# A minibinder against a DUF5808 domain-containing protein

A phenylalanine on a loop was the landmark of this site on a DUF5808 domain-containing protein from an Actinomycetes bacterium. Beside it ran a helix that presented mostly leucine, alanine and threonine, and an 89-residue helical minibinder was modelled across both. All structures and effects described here came from prediction, and none was measured.

Target sequence: MRRTNQLAAATAVALIGLAVLQERRKPPAQRSWHGHVLGFVPYDLRPPTVSRFRRAWWNPSDQRVFTERDFGVGWAVNLPSLVRFASEVLKAR

Starting binder: SREEMLRALVDLFERHGEVFPDSPVFHMLAAGVLLEYGESLEDLEEAGRFARIALEKAKKTGNPETIAFAEAFYKRFLKEKEEKEKALQ

Predicted complex (target, then binder):
Amino acid sequence: MRRTNQLAAATAVALIGLAVLQERRKPPAQRSWHGHVLGFVPYDLRPPTVSRFRRAWWNPSDQRVFTERDFGVGWAVNLPSLVRFASEVLKAR
Amino acid sequence: SREEMLRALVDLFERHGEVFPDSPVFHMLAAGVLLEYGESLEDLEEAGRFARIALEKAKKTGNPETIAFAEAFYKRFLKEKEEKEKALQ
């Protein structure tokens, strides 16, 4: 495995660990298992659903290219918005 | 130990920031973990250094979205840092 992939894997594990720690520091009644690591990196450790998957990866009404990931840590790519962004870049040339 | 774990996380995030020089996110992570889990005024000063590096990297990109993202983080960071400095004094 290349060095870059090892570094990325270590960082993903660290972010998941930080997300779990943030939830474990809360009283059990306040643990939602989704939110933002250190206030800005999204996480969602709830069981995946089709609705959240679609909102993250295929949401035509959402203008954001990078959406909050439906499961895991970090962002997802909203494919309809990515296509629109790329089309706009091509028109501006 | 807690301190060793904190240092390992900071090192990990800083090394990512060096590999990805156009992204402010990893220096923001280093600043954030020091701010949240650091226990000394020295940790808070180091957090401030990483937060400024992240803002500088964002500004160098020239990308308005990236700059706004980093500026919003920096604003929240400074407010929380001031609060923690008072608590440690």

At the outset, binder Leu12, Phe13 and His16, on helix 1, lay along the target helix. Binder Met28 and Leu29, on helix 2, joined Phe69 and Phe73, on helix 4, around the target's loop phenylalanine, Phe40. Each design was compared with the parent sequence, meaning the best one so far. Substitutions always refer to the binder.

## 1. H16D and F26E

The predicted effect of H16D with F26E was negative. Binder His16 had rested against target Leu7 and Thr11, hydrogen-bonding to the backbone of the former and to the latter, while Phe26 on helix 2 had only grazed Thr11. The design had no reliable docked arrangement. A short, charged aspartate probably could not reproduce the ring's packing, although the glutamate may have contributed.

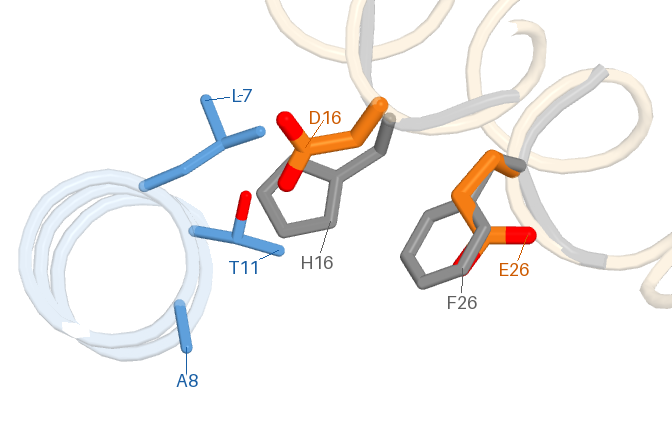
H16D and F26E overlaid on the parent pose near target Leu7, Ala8 and Thr11, with old side chains gray, new ones orange and target residues blue. Only one of the repeated predictions is pictured each time, with dashes for its possible hydrogen bonds; a bond that most other predictions lack is treated as absent in the text.

## 2. F20E, L29I and A87E

F20E, L29I and A87E brought a large predicted gain and gave a new parent sequence. Binder Leu29 had touched target Leu15 and Phe40, and isoleucine reached Leu38 and Val41 as well, suggesting that its branching better suited this nonpolar hollow. Glu20, in a binder loop, brushed target Thr4, while position 87 stayed out of contact.

Elsewhere, binder Phe13 gained packing with target Thr11 and Ala14, and His16 with Ala8. Target Arg25 lost its salt bridge to binder Glu36 and its packing with Tyr37, so neither appeared essential.

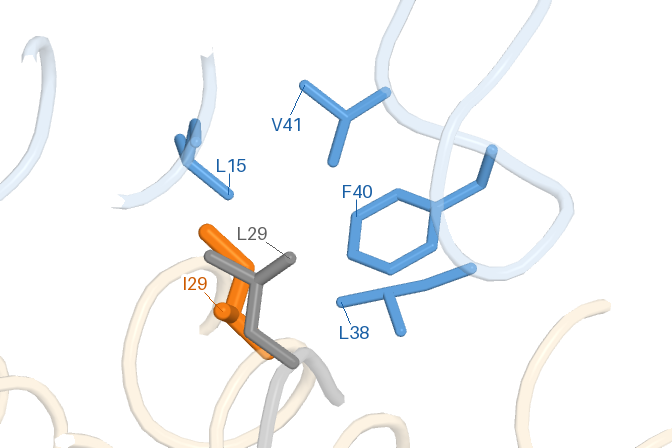
L29I with target Leu15, Leu38, Phe40 and Val41.

## 3. L12K, F26Y and I29K

With L12K, F26Y and I29K, predicted binding was much weaker. Binder Leu12 had covered target Ala10, Phe26 had met Thr11, and Ile29 had filled the hollow by Phe40. No dependable complex emerged. Burying a charge costs it its surrounding water, which made the lysines plausible culprits.

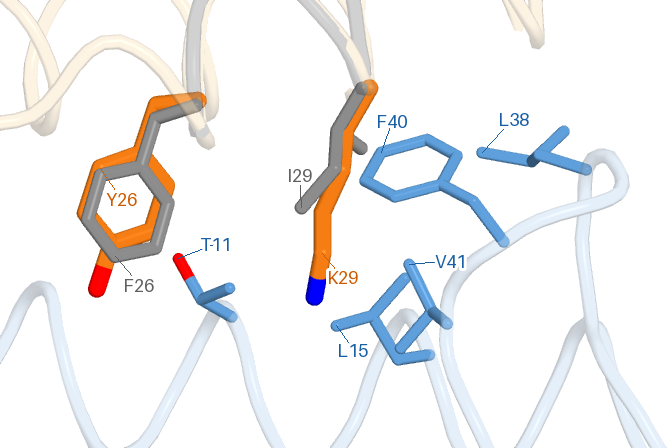
I29K and F26Y overlaid on the parent pose by target Thr11, Leu15, Leu38 and Phe40.

## 4. V19A and E36D

The design carrying V19A and E36D ranked far lower. Both substitutions shortened a side chain: binder Val19, on helix 1, had leaned on target Leu7, and Glu36, on helix 2, had skimmed Leu38. The placement of the binder became uncertain, a result these modest contacts did not explain.

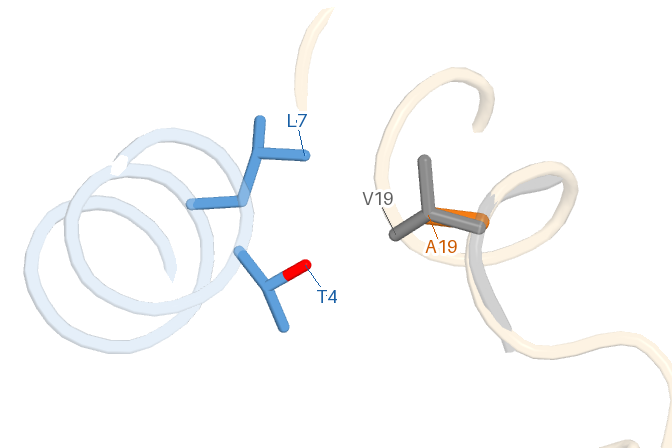
V19A overlaid on the parent pose beside target Thr4 and Leu7.

## 5. V33L and F73K

V33L and F73K produced a large predicted loss. Binder Val33, on helix 2, had sat against target Leu38, and Phe73 against Phe40. The design found no convincing fit. Lysine removed an aromatic partner of Phe40 and put a charge near it, though the longer leucine may also have crowded the loop.

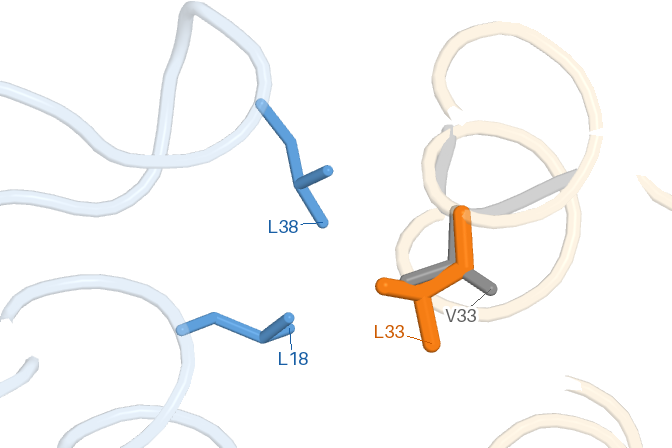
V33L overlaid on the parent pose beside target Leu18 and Leu38.

## 6. G17A, H27P and K60A

After G17A, H27P and K60A, the binder was predicted to bind far more weakly. None of these positions, on helices 1, 2 and 3 respectively, had consistently touched the target, yet docking became unreliable. The cause may have lain in the fold, since proline can disrupt a helix and alanine needs more room than glycine.

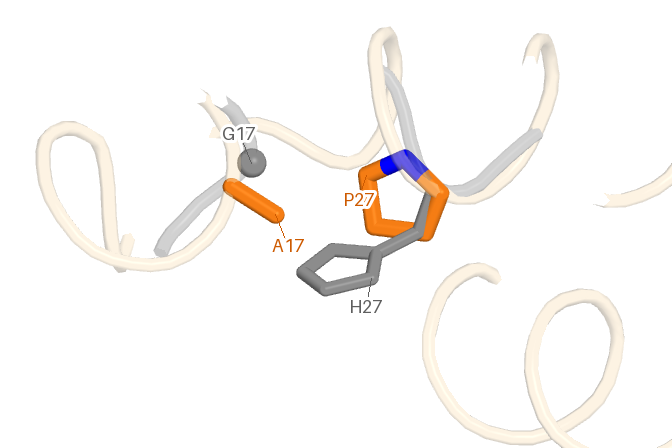
G17A and H27P overlaid on the parent pose, with no target residue near enough to draw.

## 7. L12R, E20Q and E36I

Combining L12R, E20Q and E36I had a strongly negative predicted effect, leaving no well-defined complex. Binder Glu20 and Glu36 had made only glancing contact with target Thr4 and Leu38. Leu12 had packed against the methyl group of target Ala10, which offered arginine no charge partner, so that substitution was the likeliest cause.

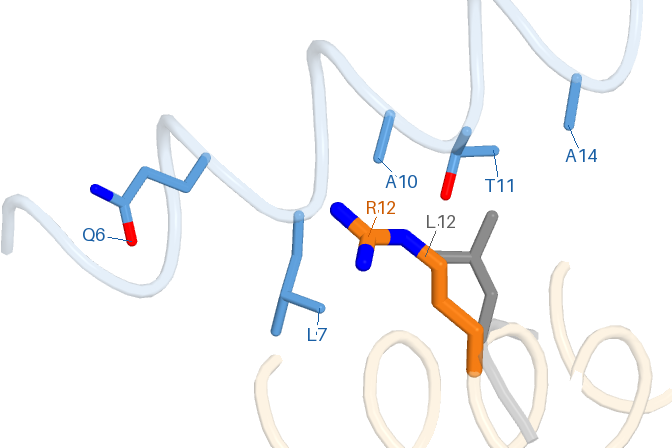
L12R overlaid on the parent pose near target Leu7, Ala10, Thr11 and Ala14.

## 8. L9E, L12E and R15N

L9E, L12E and R15N, all on helix 1, ranked far lower. Binder Leu9 had lightly touched target Ala14 and Leu18, Leu12 had covered Ala10, and Arg15 had brushed Leu7. No trustworthy pose remained. Acidic side chains seemed to suit this nonpolar face no better than basic ones had.

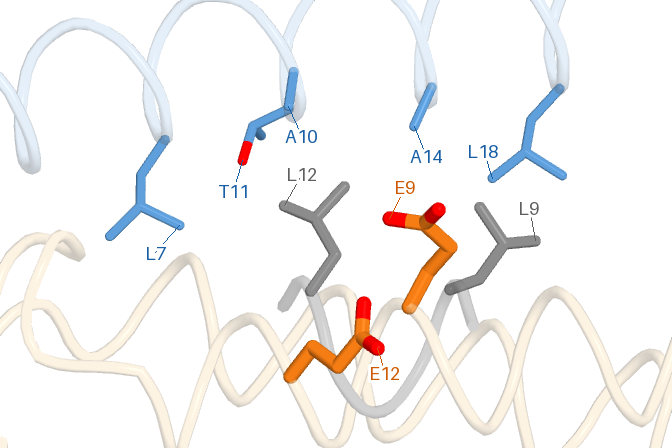
L12E and L9E overlaid on the parent pose along target Ala10, Ala14 and Leu18.

## 9. F13M, E20K and V25I

For F13M, E20K and V25I, the predicted loss was large and the docking unresolved. Binder Phe13 had spread over target Thr11, Ala14 and Leu15, whereas Glu20 and helix 2's Val25 had only approached Thr4 and Phe40. Flexible methionine may have been a poor replacement for a broad ring, but the charge reversal at position 20 could also have mattered.

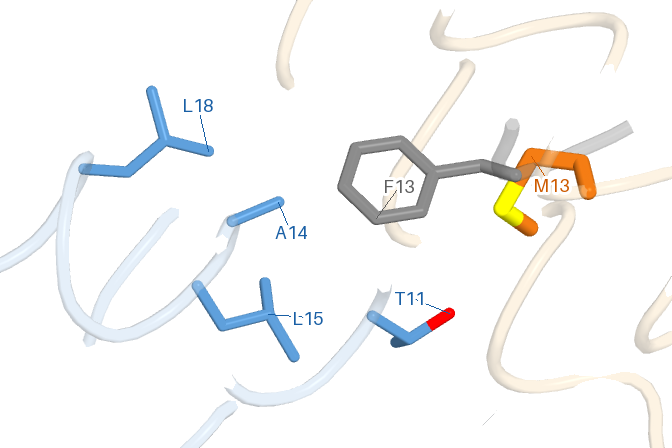
F13M overlaid on the parent pose against target Thr11, Ala14, Leu15 and Leu18.

## 10. M28F, V33I and Y37F

Predicted binding was much weaker with M28F, V33I and Y37F on helix 2. Binder Met28 had contacted target Phe40, Val33 had met Leu38, and Tyr37 had lain on Leu18 and Leu21. All the replacements were hydrophobic, yet no credible complex formed. Added bulk at positions 28 and 33, or removal of the tyrosine hydroxyl, may have upset the fit.

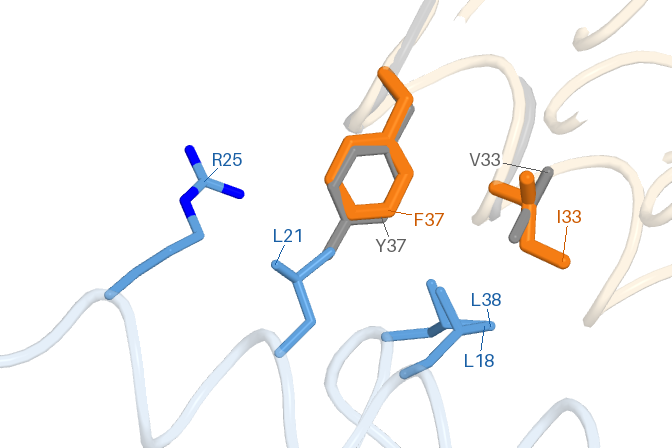
Y37F and V33I overlaid on the parent pose near target Leu18, Leu21, Arg25 and Leu38.

## 11. V19A and R49E

V19A with R49E gave a predicted gain, and both entered the parent sequence. Binder Ala19 kept only a faint contact with target Leu7, where valine had packed, and position 49 on helix 3 remained away from the target. The contacts did not account for the gain. V19A had also appeared in design 4, so its accompanying substitution evidently mattered.

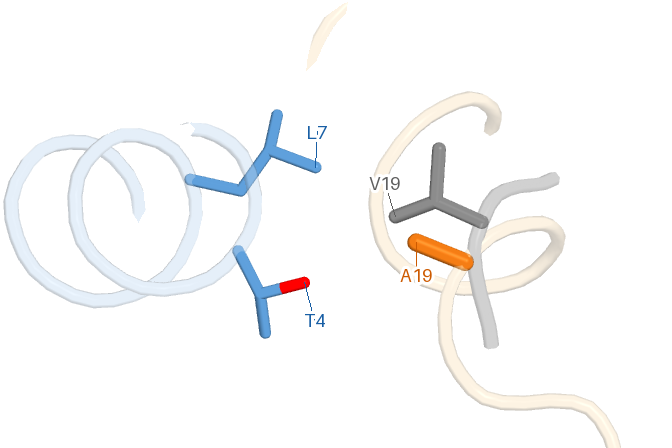
V19A beside target Thr4 and Leu7.

## 12. F13I, M28F and E36D

F13I, M28F and E36D led to a large predicted loss, with no secure placement. Binder Phe13 had covered target Thr11 and Ala14, Met28 had adjoined Phe40, and Glu36 had grazed Leu38. Isoleucine may have left the shallow helical surface underfilled, while a rigid ring at position 28 may have fitted less readily than methionine.

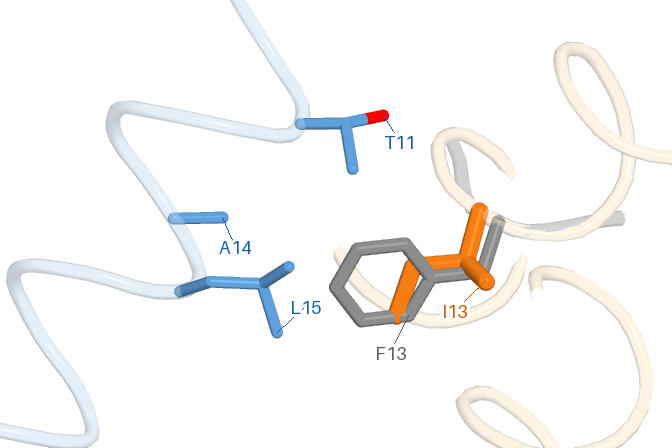
F13I overlaid on the parent pose against target Thr11, Ala14 and Leu15.

## 13. R15F and V33E

The pair R15F and V33E ranked far lower. Binder Arg15 had stood near the like charge of target Arg3, and Val33 had lightly touched Leu38. Despite removal of that possible repulsion, the complex could not be modelled with confidence. A carboxylate beside the target leucine may have outweighed any benefit.

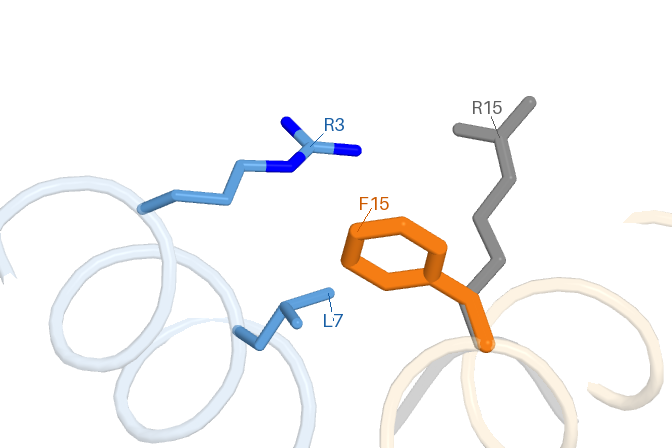
R15F overlaid on the parent pose near target Arg3 and Leu7.

## 14. V25I, F26P and E36D

With V25I, F26P and E36D, the binder was predicted to bind more tightly, and all were carried into the parent sequence. Binder Val25 had skirted target Phe40 and Trp75, whereas the larger isoleucine packed against the tryptophan. Pro26 gave up the contact with target Thr11, and Asp36, like glutamate, just reached Leu38. Binder Glu20 settled onto target Thr4, while Ile29 lost Val41.

Better packing at Trp75 may have helped, as may proline near the start of helix 2, where helices accommodate it most easily. V25I and E36D had both occurred in lower-ranking designs, which had therefore not ruled them out.

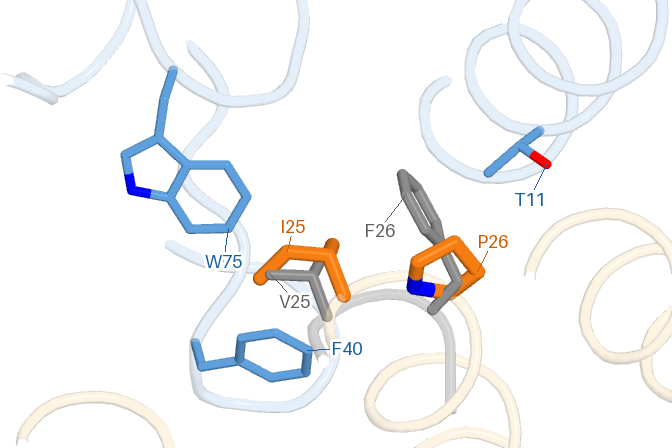
V25I and F26P with target Thr11, Phe40 and Trp75.

## 15. H16Y, Y37I and F73Y

The predicted effect of H16Y, Y37I and F73Y was strongly negative, and the pose was left in doubt. Binder His16 had nestled among target Leu7, Ala8 and Thr11, hydrogen-bonding to the threonine, a geometry that the longer tyrosine probably could not match. The other substitutions took away the ring on target Leu18 and added a hydroxyl near Phe40.

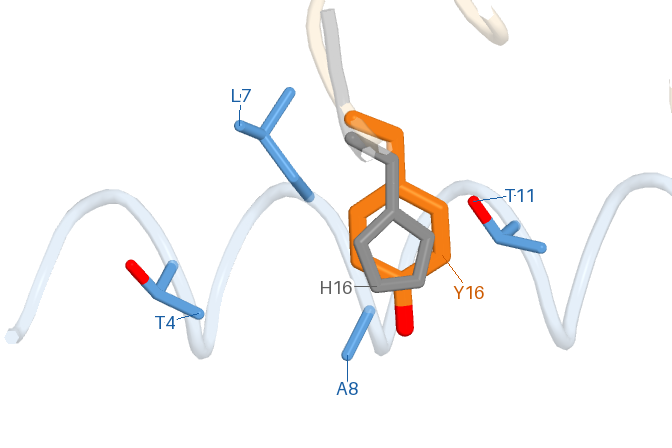
H16Y overlaid on the parent pose among target Thr4, Leu7, Ala8 and Thr11.

## 16. F13L and V33M

F13L and V33M made predicted binding much weaker, and no clear binding mode survived. Binder Phe13 had lain over target Thr11 and Ala14, and Val33 had bordered Leu18 and Leu38. Every replacement at either position had accompanied a loss, suggesting that the flat ring and the compact valine were valued for their shapes.

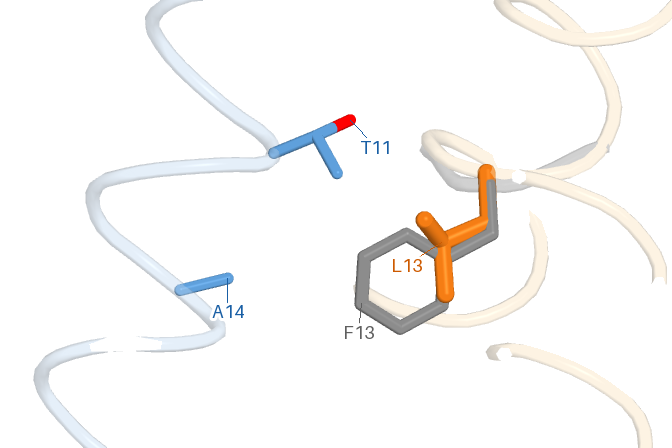
F13L overlaid on the parent pose against target Thr11 and Ala14.

## 17. M28R, I29L and F73W

A large predicted loss followed M28R, I29L and F73W. Binder Arg28 still packed against target Phe40, as methionine had, but brought a charge with it. Leu29 kept target Leu15 and Phe40 while losing Leu38. Trp73 only skimmed Leu38 and Phe40, where phenylalanine had packed against the latter, and binder Phe69 lost target Trp75. The cluster around the loop appeared to have loosened.

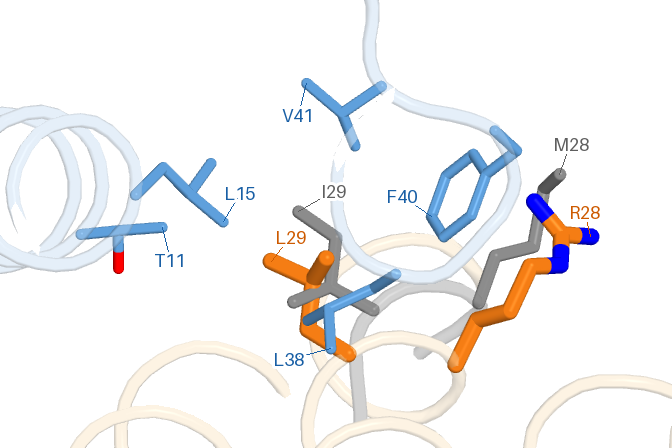
I29L and M28R with target Leu15, Leu38, Phe40 and Val41.

## 18. L12V, A19N and E65R

The design with L12V, A19N and E65R ranked lower. Binder Leu12 had packed against target Ala10, but valine only brushed Leu7, Ala10 and Thr11, perhaps because it was too short. Position 19 exchanged target Thr4 for Leu7, which binder Arg15 now also contacted. Position 65, on helix 4, stayed marginal, grazing target Val65 and Phe85 instead of Val65 and Phe66.

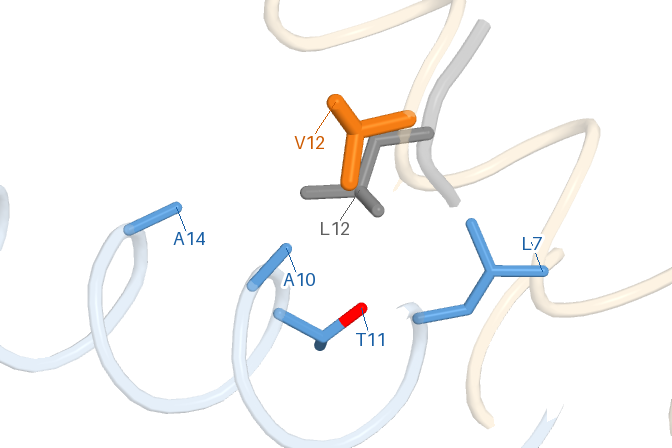
L12V with target Leu7, Ala10, Thr11 and Ala14.

## What the target wanted from a binder

Design 14 was the best overall, ranking far higher than the start with a confidently predicted interface. It carried V19A, F20E, V25I, F26P, L29I, E36D, R49E and A87E.

Final binder: SREEMLRALVDLFERHGEAEPDSPIPHMIAAGVLLDYGESLEDLEEAGEFARIALEKAKKTGNPETIAFAEAFYKRFLKEKEEKEKELQ

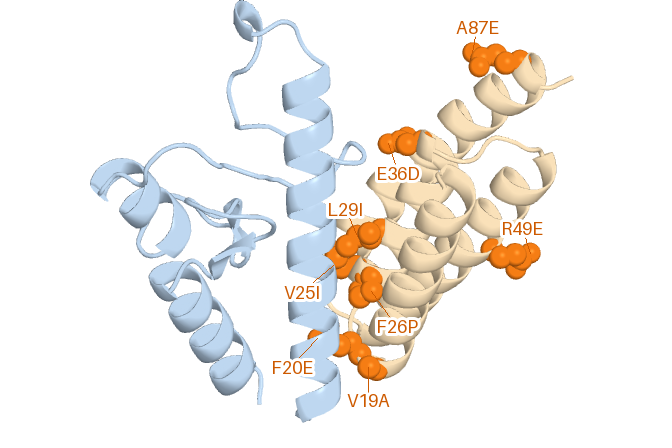
The final complex, with the target pale blue, the binder pale orange and side chains that differ from the start shown as orange spheres.

Substitutions always came in groups, so individual preferences remained inferences. Along the target helix, the predictions favored leucine at binder position 12 over Ala10, a phenylalanine ring at 13 over Thr11 and Ala14, and histidine at 16 to combine packing with a hydrogen bond to Thr11. Binder Tyr37 covered target Leu18, while Ala19 and Glu20 met Thr4.

Around target Phe40, they favored closely fitted nonpolar side chains: methionine at binder position 28, isoleucine at 29, and phenylalanines at 69 and 73. Binder Ile25 and Phe69 extended this patch to target Trp75, and a compact valine at 33 bordered Leu38.

The predictions argued against charges at these nonpolar contacts, aliphatic replacements for binder Phe13, larger rings at 16 and 73, and extra bulk at 28 and 33. Even conservative exchanges often accompanied large predicted losses, suggesting that this target required a close match in shape as well as hydrophobicity.